User: What chemical problem does this site pose for a binder?

Expert: The target, a DUF771 domain-containing protein from Metasolibacillus, presents a helical surface where greasy side chains lie among charged ones, flanked by loops bearing aromatic rings. A binder has to cover the nonpolar parts while accommodating the charges and exposed backbone beside them. All structures and binding effects here are computed estimates, untested by experiment.

User: The starting design is a 92-residue minibinder, and these are the sequences.

Target: MFLVDFEGVEVFNKNDKKALRQYIESQIDKALLELGLWYIDIERMSKLTCMSKRFLEEEIVKDPRMRVIEIRKTDDGKRWWPYQEAFETMREITSKW

Starting binder: SKESIIQALISIVSYMINLLKSNPDLVERIEEKAKHGDFPDVLKEEVVEEVAKREGKDSVATQVVELLLLVRFNPEDADKYLDQILRILANN

Co-folded model of the target and the binder:
């Protein structure tokens, strides 16, 4: 009984936890994408576009068209963008590159 | 057992995902509220509230669903929340 409680957590090594975390995150992200509920932050945008966060900061998210769709709870809070609008807007920004 | 804990985790993840896919009113509420709030908080509050209505506020499902969303949206603390999930599932 006590072994199961503590060993349940201790039985999961670092690699096991990494795999479980990746599973949780991928299942949630897949569901949100399928449902049209996906809001992305700068880290996710960087991964999806293969653009560095520095490049996105300097060339993409400062554009007024991106700022109009930017969402944050407070002025100094974390920034989010709705996935579909963000990618449409990025296509417009990059269309003459 | 390690395997039974993993199967319980998969089952609750599937439950949460099917709840979202089968409940368009919930999805619409999340979309509308996300326009005016912090998306991860809005998602968590609405999904947890819906699970609590169906399974009870103190149920394993409700507790684990909240922690699953915390794992996804709090990467610096994700291992802490995952440890909590594993403890809950090991005890039930």
């Amino acid at each position: 009984m006590f072994l199961v409680d503590f060993e349940g957590v201790e039985v999961f090594n670092k690699n096991d936890k990494k795999a479980l975390r990746q599973y949780i995150e991928s299942q949630i992200d897949k569901a949100l994408l399928e449902l049209g509920l996906w809001y992305i932050d700068i880290e996710r945008m960087s991964k999806l576009t293969c653009m560095s966060k520095r490049f996105l900061e300097e060339e993409i998210v400062k554009d007024p068209r991106m700022r109009v769709i930017e969402i944050r709870k407070t002025d100094d809070g974390k920034r989010w963008w709705p996935y579909q609008e963000a990618f449409e807007t990025m296509r417009e920004i990059t269309s003459k590159w | 057992s390690k395997e039974s804990i993993i199967q319980a985790l998969i089952s609750i993840v599937s439950y949460m995902i099917n709840l979202l896919k089968s409940n368009p009113d919930l999805v619409e509420r999340i979309e509308e509220k996300a326009k005016h709030g912090d998306f991860p908080d809005v998602l968590k509050e609405e999904v947890v509230e819906e699970v609590a209505k169906r399974e009870g506020k103190d149920s394993v499902a409700t507790q684990v669903v909240e922690l699953l969303l915390l794992v996804r949206f709090n990467p610096e603390d994700a291992d802490k929340y995952l440890d909590q999930i594993l403890r809950i599932l090991a005890n039930n």

What happens in the opening round, with I6→G in the binder's first helix?

Expert: It is predicted to be harmless. I6 rests against the target's F12, while glycine makes no steady contact. The binder's K2, I5 and L86 also meet that ring, which may make I6 dispensable. The starting design remains the parent sequence.

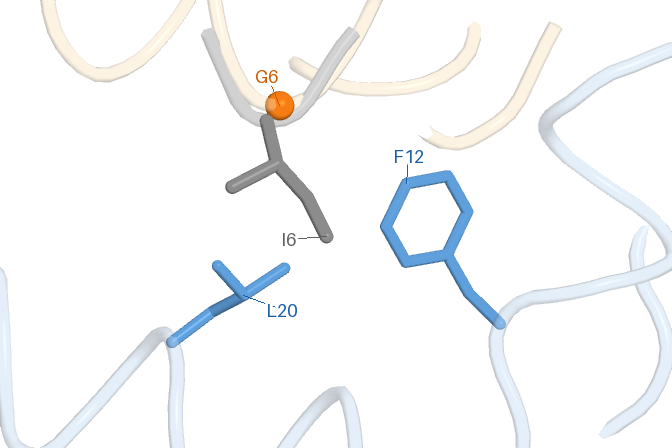
I6→G near target F12 and L20, with the old side chain gray, the new one orange and target residues blue. Only one of the repeated predictions is pictured each time, with dashes for its possible hydrogen bonds; the text counts only contacts that most of the models share.

User: What about L86→I, in the fifth helix?

Expert: Predicted affinity is about the same. Isoleucine keeps leucine's contact with target F12 and also reaches G8 and V9, without evident benefit. L86 stays.

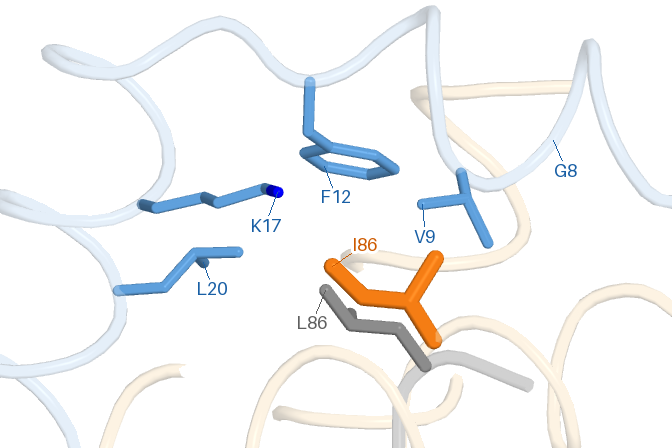
L86→I with target G8, V9, F12, K17 and L20.

User: And F39→Y, in the third helix?

Expert: This is predicted to bind more tightly. Phenylalanine lies against the target's L32, L37 and Y39. Tyrosine sits against target Y39 and W80 and hydrogen-bonds to the backbone of L37, while binder K21 gains contact with target L35. The hydroxyl probably helps by satisfying exposed backbone while the ring keeps aromatic company. The change enters the parent sequence.

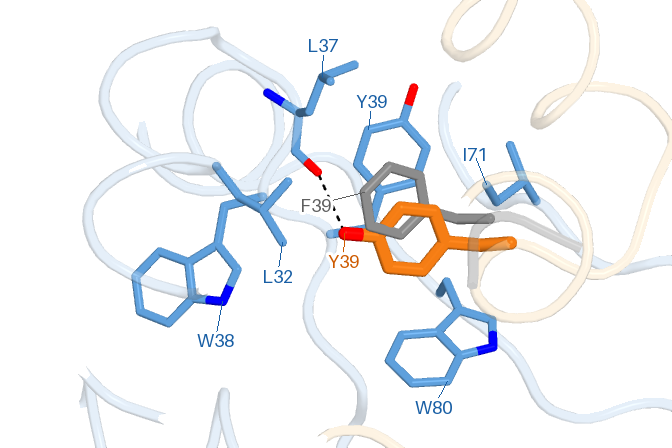
F39→Y among target L32, L37, W38, Y39, I71 and W80.

User: How does V27→F fare in the second helix?

Expert: It scores below the parent sequence. Both side chains touch target L35 and L37, but with phenylalanine, binder E31 loses its contact with L37. The ring may crowd a spot that valine already fills, so V27 stays.

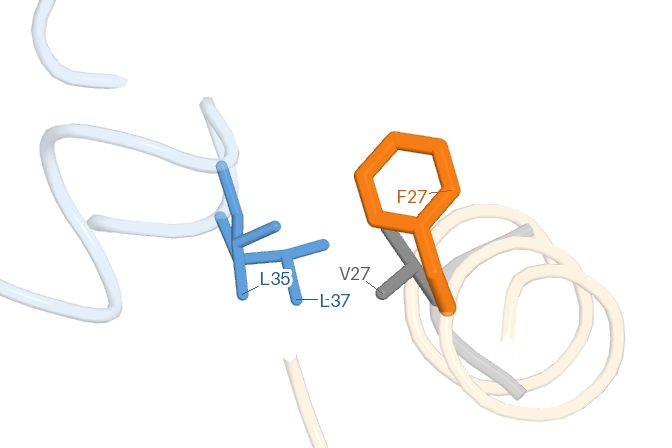
V27→F beside target L35 and L37.

User: What does V71→T do in the fourth helix?

Expert: The modelled interaction is essentially unchanged. Valine only grazes target R21, I24 and E25, and the similarly shaped threonine grazes just R21. Binder L9 also loses contact with target I24, at no apparent cost. The change is not kept.

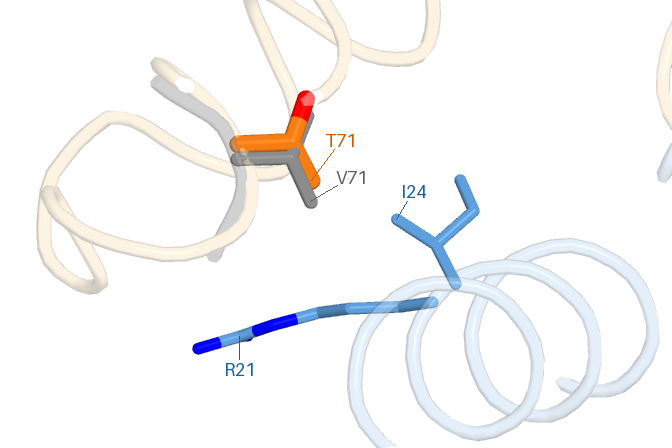
V71→T near target R21 and I24.

User: And K2→H, at the start of the first helix?

Expert: It scores level with the parent sequence. Lysine touches target V11 and F12 and forms a salt bridge with D16, whereas histidine retains only F12. Exposed salt bridges often contribute little because water competes for the charges, and that may apply here. K2 stays.

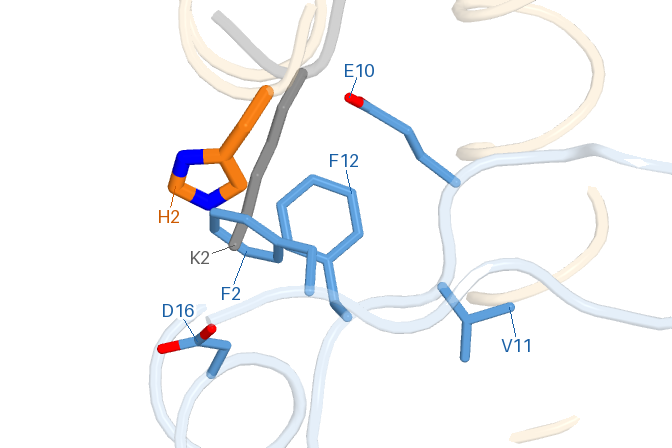
K2→H with target F2, E10, V11, F12 and D16.

User: Further along that helix, what about I10→M?

Expert: Predicted affinity hardly moves. Branched isoleucine and flexible methionine both lean on target Y23, suggesting that either nonpolar shape serves. I10 is retained.

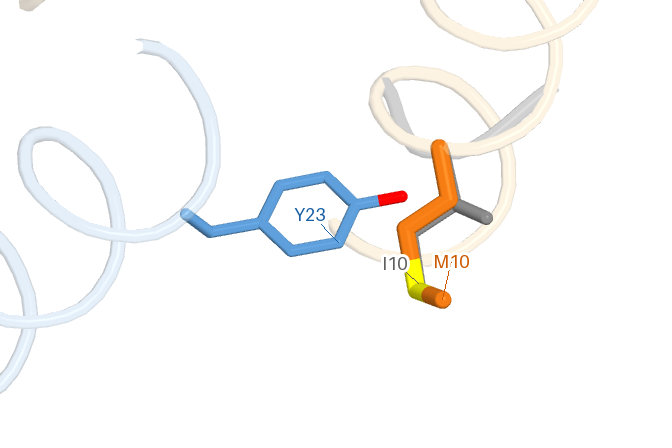
I10→M beside target Y23.

User: What comes of L43→Y, in the third helix?

Expert: The modelled interaction gets weaker. Tyrosine touches target L32 as leucine does, but binder K21 loses target L35 and binder L86 loses target L20. Those distant losses suggest that the larger side chain shifts how the binder sits. L43 stays.

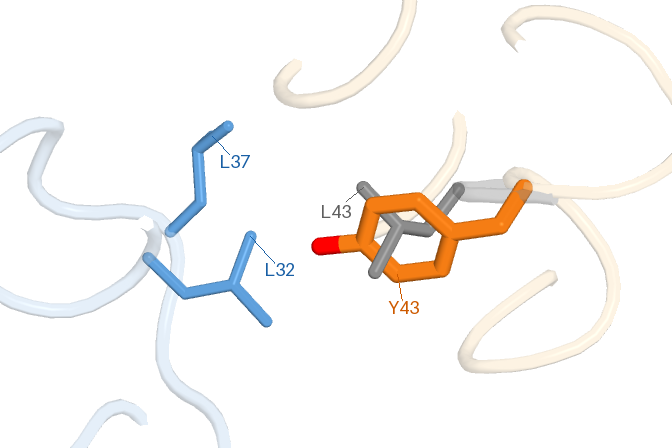
L43→Y near target L32 and L37.

User: And V13→Y, in the first helix?

Expert: It is predicted to be harmful. Valine nestles against target Y23 and Q27. Tyrosine trades Y23 for I28 and hydrogen-bonds to the backbone of Q27, and binder Y39 gains packing against target L37. However, the binder's L9, I17 and K21 lose target I24, Q27 and L35, respectively. The extra bulk seems to unsettle its neighbors, and V13 stays.

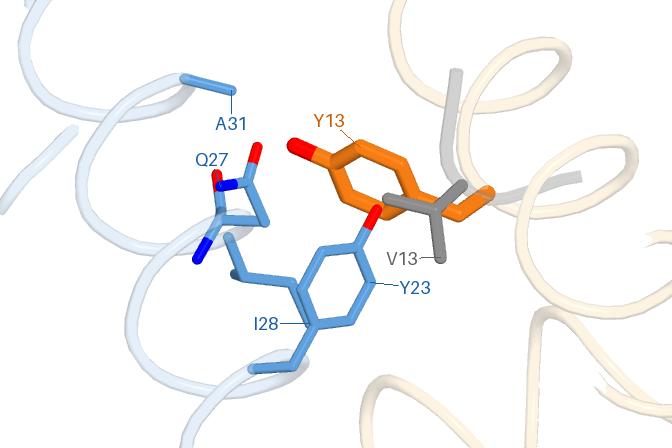
V13→Y with target Y23, Q27, I28 and A31.

User: Back at position 43, how does L43→K do?

Expert: Predicted affinity is lower. Lysine keeps the contact with target L32 and adds a hydrogen bond to the backbone of L37, but binder K21 again loses target L35. Both tyrosine and lysine are longer and more polar than leucine, so a compact nonpolar side chain probably fits best. L43 stays.

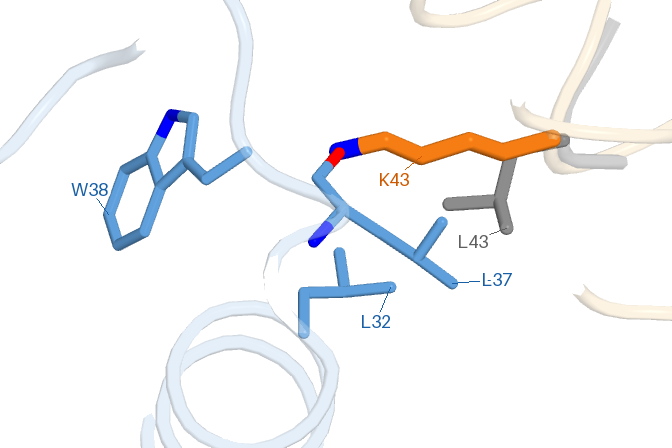
L43→K near target L32, L37 and W38, with the old binder overlaid on the new pose.

User: What about E31→F, in the second helix?

Expert: That is predicted to bind more weakly. Glutamate lies against target L37, and phenylalanine touches both L37 and Y39. The contacts do not explain the decline, and the change is dropped.

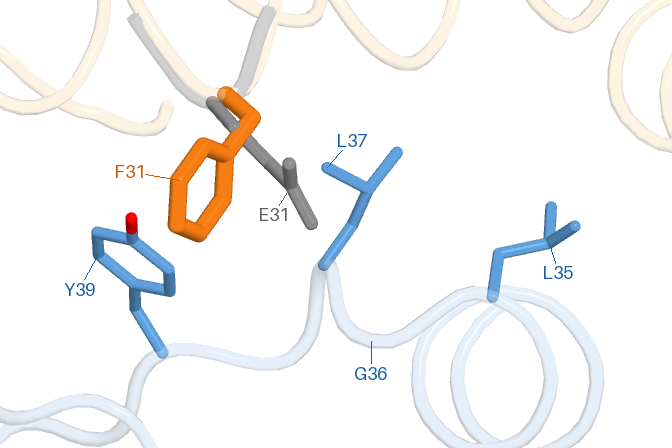
E31→F with target L35, G36, L37 and Y39.

User: And E31→K at the same position?

Expert: The modelled interaction gets stronger. Lysine keeps target L37 and adds G36. A flexible chain with a positive tip may suit this loop's backbone carbonyls better than either an acid or a rigid ring. K31 joins Y39 in the parent sequence.

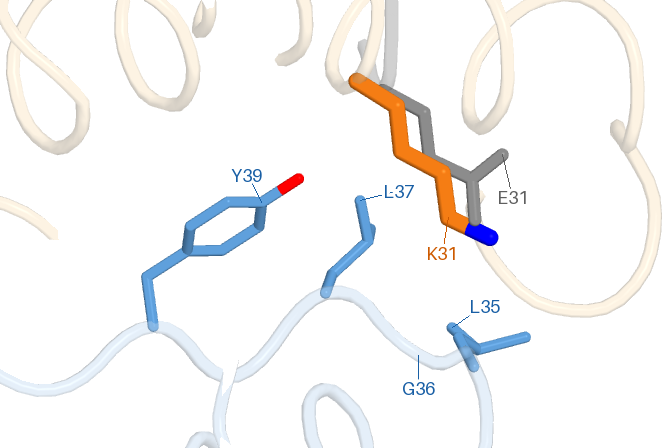
E31→K with target L35, G36, L37 and Y39.

User: Next door, what does I30→Y do?

Expert: It scores far below the parent sequence. Tyrosine keeps isoleucine's contact with target L37 and hydrogen-bonds to its backbone, but binder Y39 loses its own bond to that backbone. Binder K31 also loses target G36, and binder I17 loses target Q27. The new tyrosine plausibly competes with the existing one and crowds the loop. I30 stays.

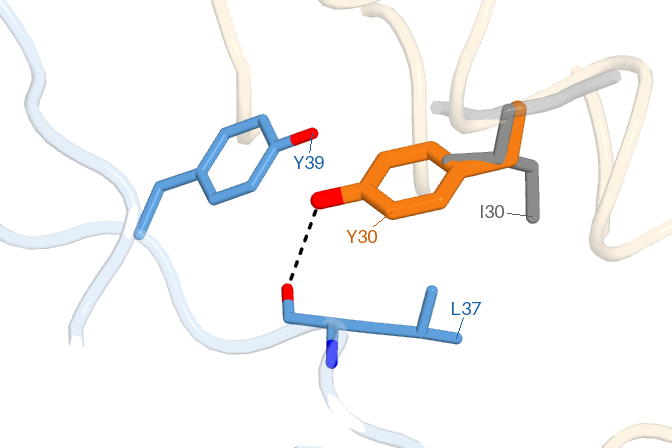
I30→Y beside target L37 and Y39.

User: How about L82→T, in the fifth helix?

Expert: No real change in affinity is predicted. Leucine covers target K17 and L20, while threonine only brushes K17 and R21. Binder L86 picks up contact with K17, perhaps compensating. The parent sequence keeps L82.

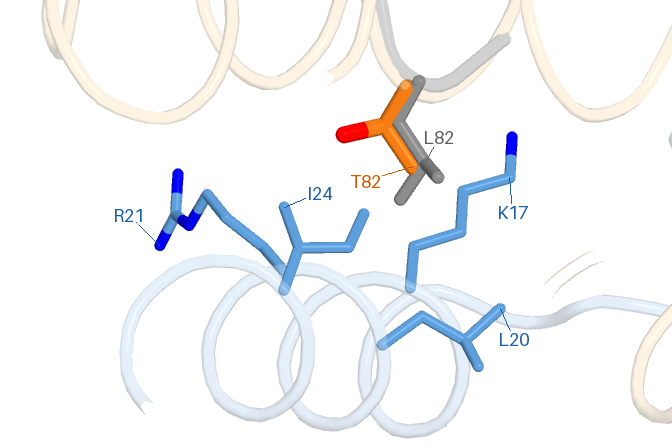
L82→T with target K17, L20, R21 and I24.

User: And D38→R, in the loop before the third helix?

Expert: Predicted affinity is much lower. Aspartate hydrogen-bonds to target W80, while arginine loses that bond and only skims target K73. Removing an acceptor for the tryptophan's NH and placing a positive charge near lysine could both contribute. D38 stays.

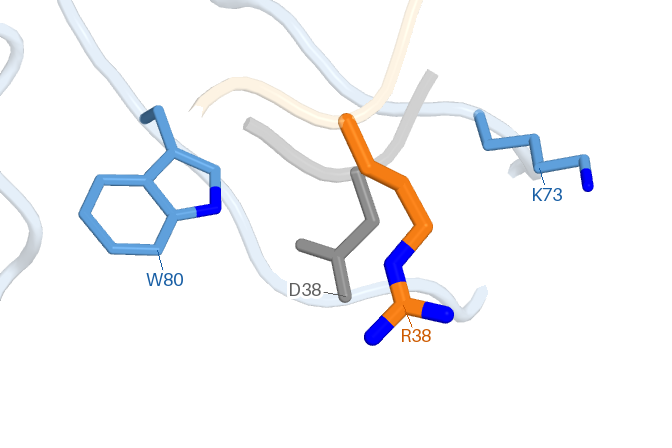
D38→R near target K73 and W80.

User: What happens with A34→V, in the second helix?

Expert: It is predicted to be helpful. Alanine scarcely reaches target I71, whereas valine sits against both I71 and Y39. The binder's Y39 also gains a hydrogen bond to the backbone of the target's Y39. Two extra methyl groups appear to fill spare room, and V34 enters the parent sequence.

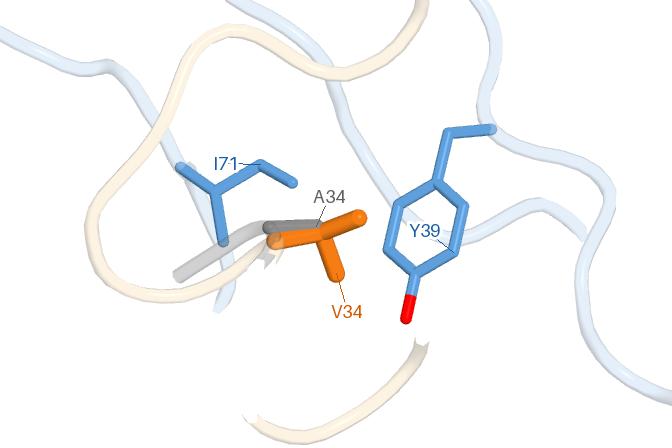
A34→V beside target Y39 and I71.

User: Which design is best overall?

Expert: The one combining F39→Y, E31→K and A34→V. It scores far above the starting design, with a confidently predicted interface in which K31 also hydrogen-bonds to the backbone of target L35.

Final binder: SKESIIQALISIVSYMINLLKSNPDLVERIKEKVKHGDYPDVLKEEVVEEVAKREGKDSVATQVVELLLLVRFNPEDADKYLDQILRILANN

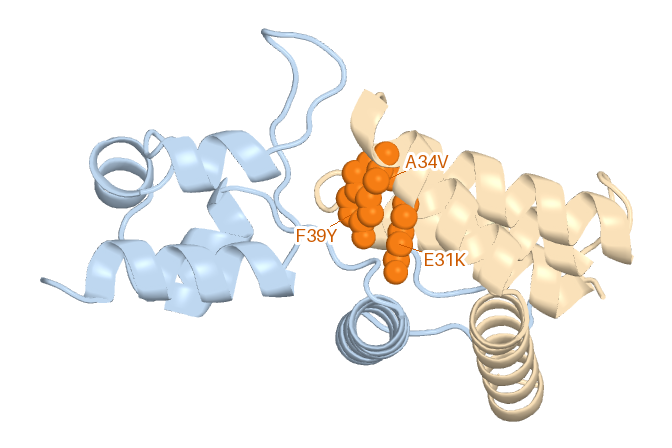
The final complex, with the target pale blue, the binder pale orange and side chains that differ from the start as orange spheres.

User: So what does this target want from a binder?

Expert: The predictions favor a close fit around the target's L35 to Y39 stretch and nearby I71 and W80. On the binder, that means tyrosine at 39 and lysine at 31 to engage backbone, valine at 34 for modest nonpolar bulk, and aspartate at 38 to accept a hydrogen bond from W80.

They also favor keeping the binder's aliphatic V13, V27, I30 and L43. Binder M16, I17 and L68 cover the target helix, and K21, R72 and D83 pair with target E34, D29 and K17, though no round tests these positions. Binder positions 2, 6, 10, 71, 82 and 86 each tolerate the one substitution tried.

The predictions argue against aromatic rings at binder positions 13, 27, 30, 31 and 43, lysine at 43 and arginine at 38. A new hydrogen bond is not enough when existing contacts are lost along the way.